A binder for this site on an HxlR family transcriptional regulator from Eubacteriales faces a mixed surface. Flexible, positively charged arginines and lysines lie among tyrosine and histidine rings, beside a loop of valine and proline. The chemical problem is to cover the nonpolar parts without stripping water from charges that then find no partner. All structures and binding effects described here are predicted by computation, and none has been measured.

The target sequence is: MHPNEHCNCRYADVGCDRMEQVMDQISGKWKMRILFMVGAHGTLRYGELRKLLDGVTHKMLSNQLKELAADGLVQRIDYNEVPPRVEYRLTENGEALMPIFDDIQKYIRRQSCGDCCKQETRHTCCE

The starting minibinder, of 65 residues, is: SGPALDNLFDEFMDTIELQDESKTDEEQIEEAAEYFRKNFGKMGLSDPEAHEREFIRMFRKVLAQ

A model of the two together, with the target as the first chain:
């Protein structure tokens, strides 16, 4: 019997494989940008996303949205209208990622603010 | 192209499967033409032939990429 047999590490119940899957679902240049834009606006149409995402091609945006939908992070809502109206919004799972993105931003600010805090002057570069 | 046509084209690009290897470019162009004709009458625009030509021209540009 070894002391580590308790196996109650921080990630024991979900495992690294599941964490890697989540990171893969949001990896690359466009997926986090799409999630953030849709979350910030509530709902967005494809054309609105394309205009907000400078430099994205039709092929890339279409593929990224299909992958995000297949992973259950966005929902495609087709109103079945003429002329067509289709919108994207975050699912519950996609919305659950928003606080995680906020914490990533706080981490990034701590790194920049950490460099500032090494100076001997007090300041608040991060809020 | 005008704003209404651009919006229709964006919605078409949202719907079409560009990676479908079972379809030729000509089959996809016919899909674009059918999509345009299905939706043009509700757009309040005149000159359907000119707008269809522009819509198809825009799509051929995407296919050529």
């Amino acid at each position: 019997m070894h002391p580590n047999e308790h196996c109650n590490c921080r990630y024991a119940d979900v495992g690294c494989d599941r964490m890697e899957q989540v990171m893969d679902q949001i990896s690359g240049k466009w997926k986090m940008r799409i999630l953030f834009m849709v979350g910030a606006h509530g709902t967005l149409r494809y054309g609105e996303l394309r205009k907000l995402l400078d430099g994205v091609t039709h092929k890339m945006l279409s593929n990224q949205l299909k992958e995000l939908a297949a992973d259950g992070l966005v929902q495609r809502i087709d109103y079945n209208e003429v002329p067509p109206r289709v919108e994207y919004r975050l699912t519950e799972n996609g919305e659950a990622l928003m606080p995680i993105f906020d914490d990533i931003q706080k981490y990034i600010r701590r790194q920049s603010c950490g460099d500032c805090c090494k100076q001997e002057t007090r300041h608040t570069c991060c809020e | 192209s005008g704003p209404a046509l651009d919006n229709l084209f964006d919605e078409f690009m949202d719907t079409i499967e560009l990676q479908d290897e079972s379809k030729t470019d000509e089959e996809q162009i016919e899909e674009a033409a059918e999509y345009f004709r299905k939706n043009f009458g509700k757009m309040g625009l005149s000159d359907p032939e000119a707008h269809e030509r522009e819509f198809i021209r825009m799509f051929r540009k995407v296919l050529a990429q």

The binder's first helix supplies most of the interface, with further contacts from its loops and other two helices. Each trial makes one substitution in the current lead, initially the starting design.

D14M, in the first helix, is predicted to bind more weakly. The aspartate lies against target Y46 and Y88, hydrogen bonds to Y88 and forms a salt bridge with R76. The methionine variant cannot be placed reliably, so its contacts are unknown, but a longer side chain may crowd this spot.

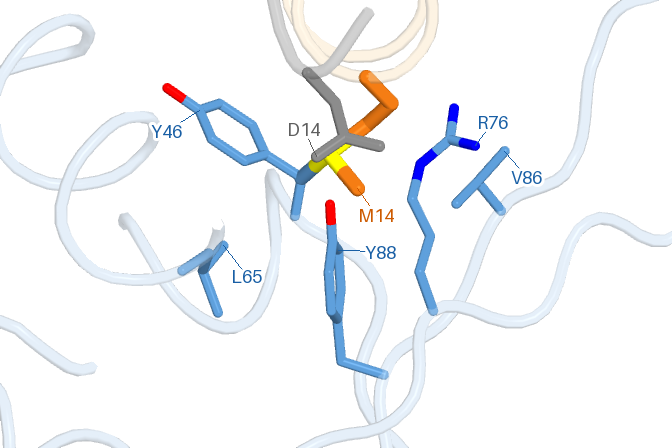
D14M near target Y46, R76 and Y88, with the old side chain gray, the new one orange and target residues blue. Here and below, any dashes link polar atoms that lie close in one sampled model; the text follows the consensus of the predictions, so the two can differ.

M13T, one position earlier, is expected to hurt binding. Methionine rests on the rings of target Y46 and H58, whereas threonine leaves the binding geometry uncertain. A short, branched side chain probably cannot reach both rings.

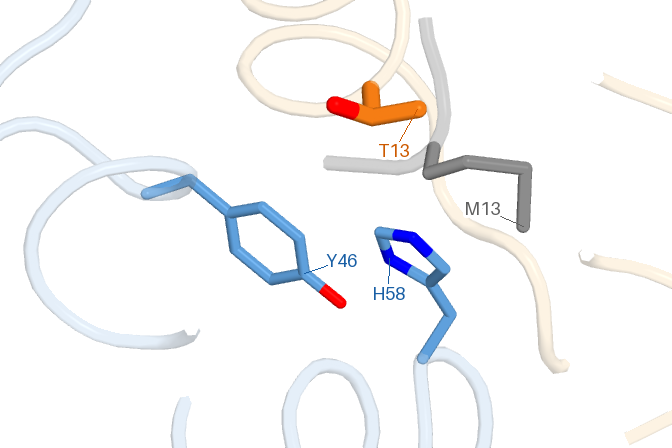
M13T beside target Y46 and H58.

With L8K, also in the first helix, predicted binding weakens. Leucine makes a nonpolar contact with target P84, and no dependable arrangement emerges for lysine. A charged side chain is plausibly a poorer partner for the proline ring.

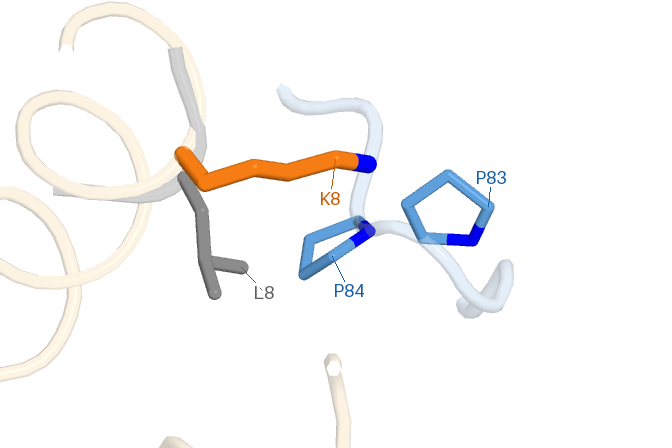
L8K overlaid on the earlier design's pose, near target P83 and P84.

D14F is predicted to bind more weakly than the current lead. Phenylalanine might seem suited to target Y46 and Y88, which the aspartate touches, yet the variant has no well-defined position on the target. As with methionine, excess bulk is a possible cause.

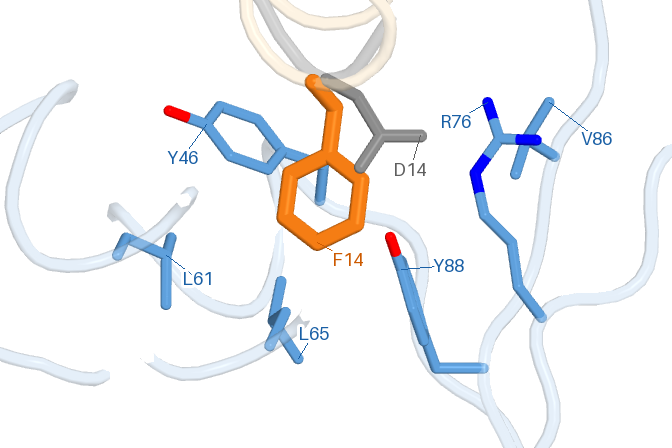
D14F superimposed on the earlier design's pose, among target Y46, R76, V86 and Y88.

Shortening a first-helix side chain with D10A is expected to hurt. The aspartate sits against target Y46 and G47 and pairs its charge with R50. Alanine cannot form that salt bridge, which may explain why the modelled complex becomes uncertain.

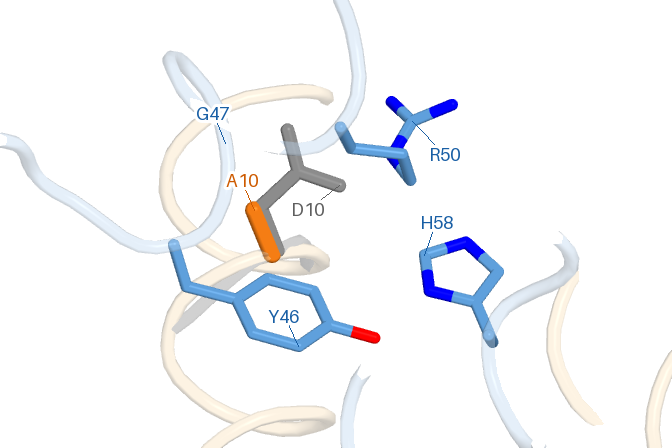
D10A laid onto the earlier design's pose, with target Y46, G47 and R50.

For D14Q, the prediction is weaker binding. Glutamine could in principle hydrogen bond to target Y88 as aspartate does, but the variant yields no trustworthy geometry. Three chemically different replacements, all larger than aspartate, now suggest that space here is limited.

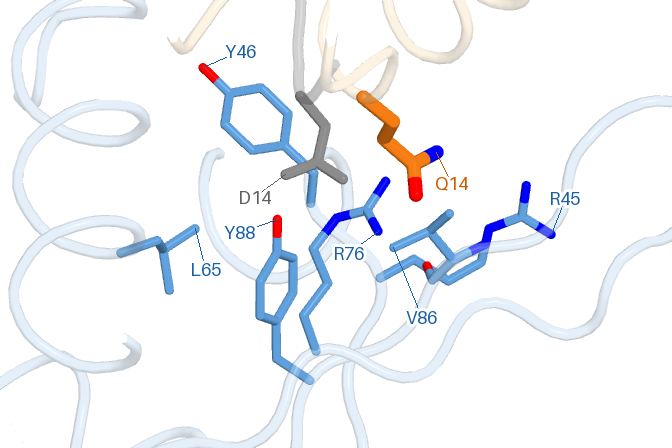
D14Q with target Y46, R76, V86 and Y88.

K42A, in the second helix, is predicted to bind more tightly and becomes the current lead. Lysine and alanine both touch target V82, so the contacts alone do not explain the gain. Removing a flexible positive charge near a basic surface may contribute.

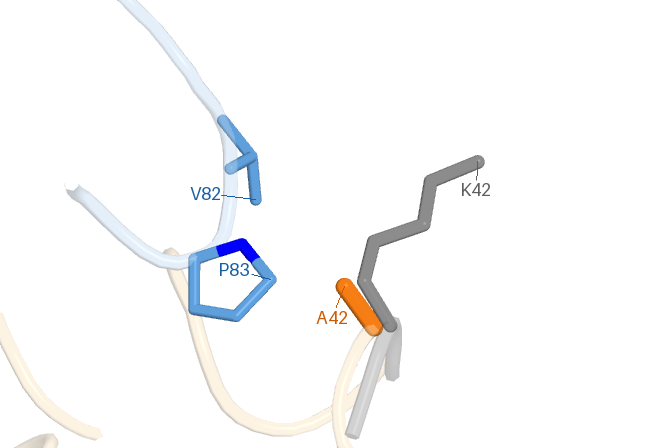
K42A next to target V82 and P83.

On this new background, L8F is expected to hurt. Phenylalanine keeps no consistent hold on the target, where leucine meets P84. Binder E11 also loses contact with that proline, and binder I16 loses a backbone hydrogen bond to target K66, although binder D14 gains one to target R76. The larger ring seems to shift the helix.

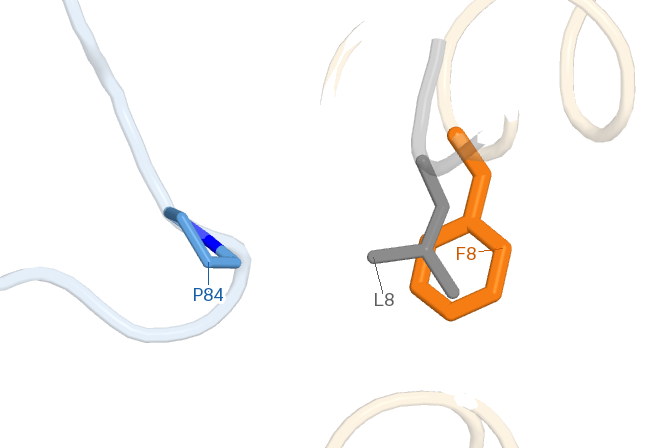
L8F beside target P84.

Weaker binding is predicted for E11L, in the first helix. Glutamate both touches target P84 and forms a salt bridge with R45; with leucine, the binder's placement is unresolved. Nonpolar contact alone apparently cannot replace the charge pair.

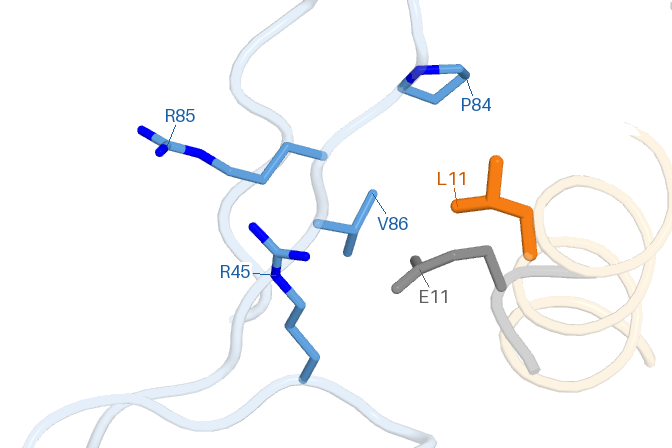
E11L near target R45, P84 and V86.

L18S, in the loop after the first helix, is expected to hurt binding. Leucine lies along target K59, while the serine variant settles into no convincing arrangement. Lysine has a long hydrocarbon stem, which leucine probably covers better than a small polar residue can.

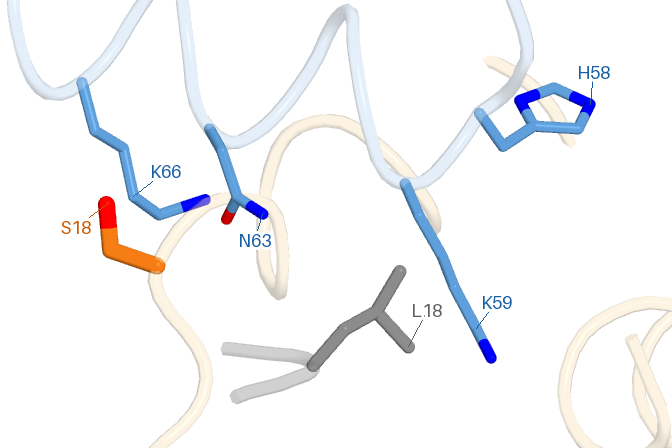
L18S overlaid on the earlier design's pose, with target H58, K59 and N63.

D14A is predicted to bind more tightly and is carried forward with K42A. Alanine gives up the salt bridge to target R76 but stays against Y46 and Y88, adds V86, and makes backbone hydrogen bonds to R76 and Y88. The backbone bond between binder I16 and target K66 is lost. Taken with the other substitutions here, this suggests that small size matters more than charge, perhaps because it lets the backbone approach closely.

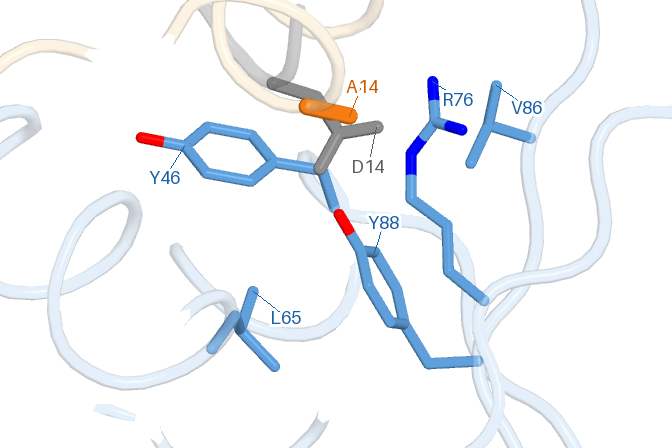
D14A among target Y46, R76, V86 and Y88.

E17D, in the loop after the first helix, is predicted to bind far more tightly, giving a new current lead. Aspartate still touches target K66 but lacks glutamate's salt bridge to it. Meanwhile, binder T15 gains a backbone hydrogen bond to that lysine, and binder Q19 gains a hydrogen bond to target E67. The shorter side chain may allow the whole segment to sit better.

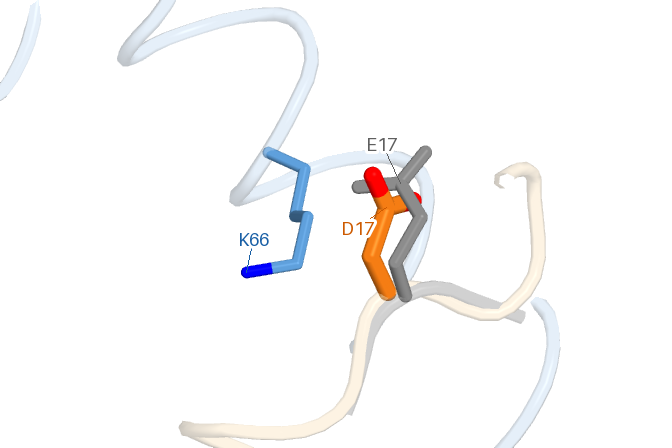
E17D beside target K66.

Y35F, in the second helix, leaves predicted binding about the same and is not retained. Either ring rests on target P84, suggesting that the tyrosine hydroxyl contributes little.

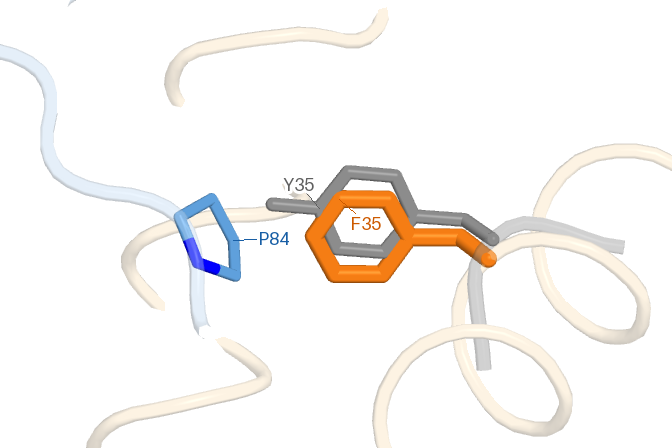
Y35F next to target P84.

The loop substitution I16V is expected to make little difference, so the current lead stands. Isoleucine and valine both only graze target S62 and K66, and there is presumably little to lose by removing one carbon.

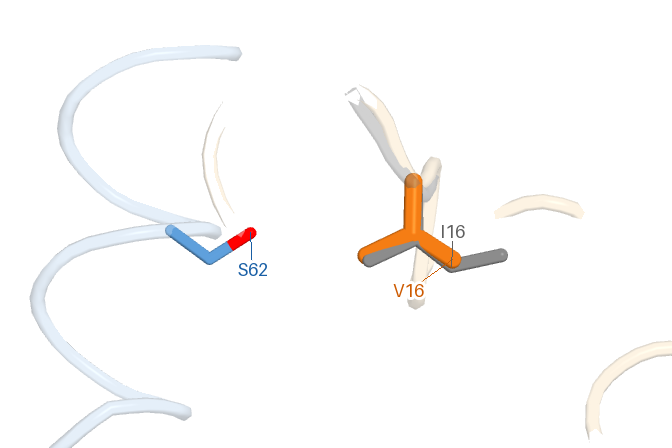
I16V near target S62.

N39Y, in the second helix, is predicted to bind more weakly. Tyrosine keeps asparagine's contact with target P84 and also reaches V82, but the backbone hydrogen bond from binder T15 to target K66 disappears. Accommodating the ring may disturb the fit elsewhere.

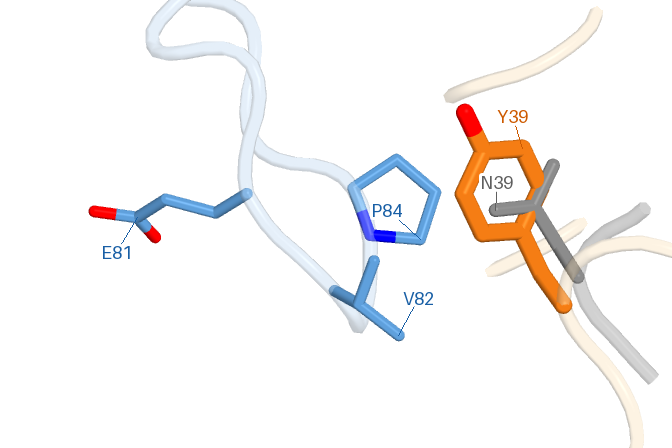
N39Y with target E81, V82 and P84.

Back in the first helix, D10M is expected to hurt. Methionine preserves the contacts with target Y46 and G47 and adds H58, but the salt bridge to R50 goes, as does the backbone bond between binder T15 and target K66. Since alanine also fares worse, the negative charge appears to matter here.

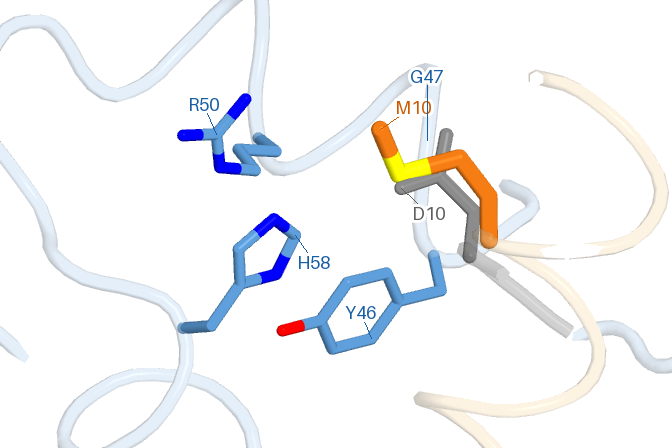
D10M among target Y46, G47, R50 and H58.

Y35I is predicted to bind far more weakly. Isoleucine makes no lasting target contact in place of the ring's contact with P84. Binder L8 moves from target P84 to P83, and binder E11 also leaves P84. Binder D10 loses target Y46 and hydrogen bonds to H58, while binder N7 gains a hydrogen bond to target K51. Because phenylalanine is tolerated, an aromatic ring at binder position 35 probably helps hold the interface in register.

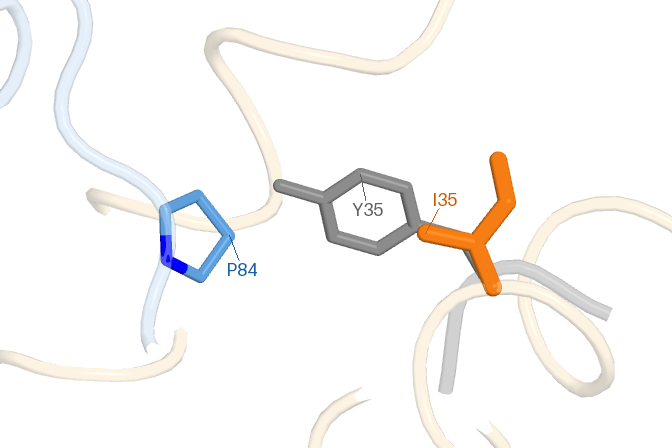
Y35I beside target P84.

At the binder's C terminus, Q65Y is expected to hurt binding. Glutamine lies against target T57 and K59, whereas tyrosine only brushes K59. Binder V62 gains a backbone hydrogen bond to that lysine, apparently too little to offset the ring's poorer fit.

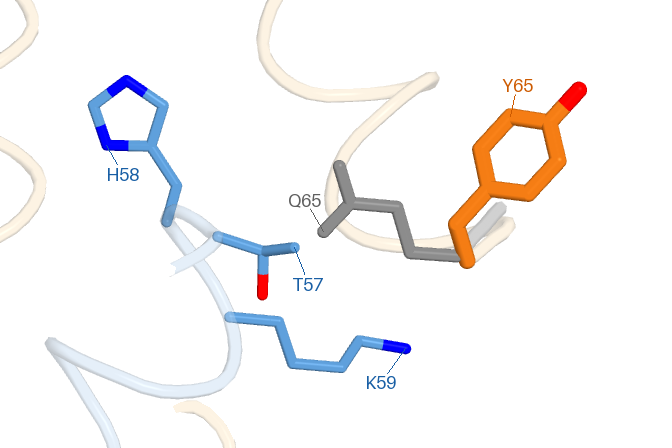
Q65Y near target T57, H58 and K59.

The best design overall carries K42A, D14A and E17D. Its interface is modelled with confidence, and it is predicted to bind far more tightly than the start.

Its sequence is: SGPALDNLFDEFMATIDLQDESKTDEEQIEEAAEYFRKNFGAMGLSDPEAHEREFIRMFRKVLAQ

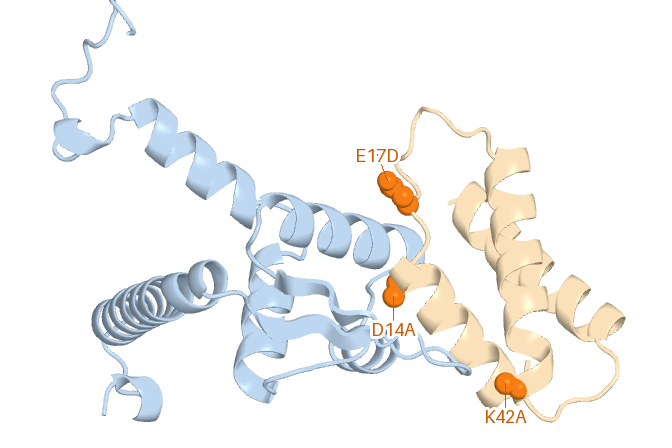
The whole final complex, with the target pale blue, the binder pale orange and the side chains changed by D14A, E17D and K42A as orange spheres.

For this target, the predictions favor a first helix with acidic D10 and E11 facing target R50 and R45, a long nonpolar M13 across target Y46 and H58, and a small alanine at position 14. Around target P84, they favor binder L8 and an aromatic ring at position 35, with alanine at position 42 beside target V82. In the binder's loop, they prefer aspartate to glutamate at position 17, and leucine at position 18 against target K59.

The predictions disfavor bulk at binder position 14, loss of charge at 10 or 11, short polar residues at 13 or 18, lysine or phenylalanine at 8, tyrosine at 39 or 65, and especially isoleucine at 35. Salt bridges are best judged individually: those to target R45 and R50 appear worth keeping, while those to R76 and K66 can give way to shorter side chains and backbone hydrogen bonds.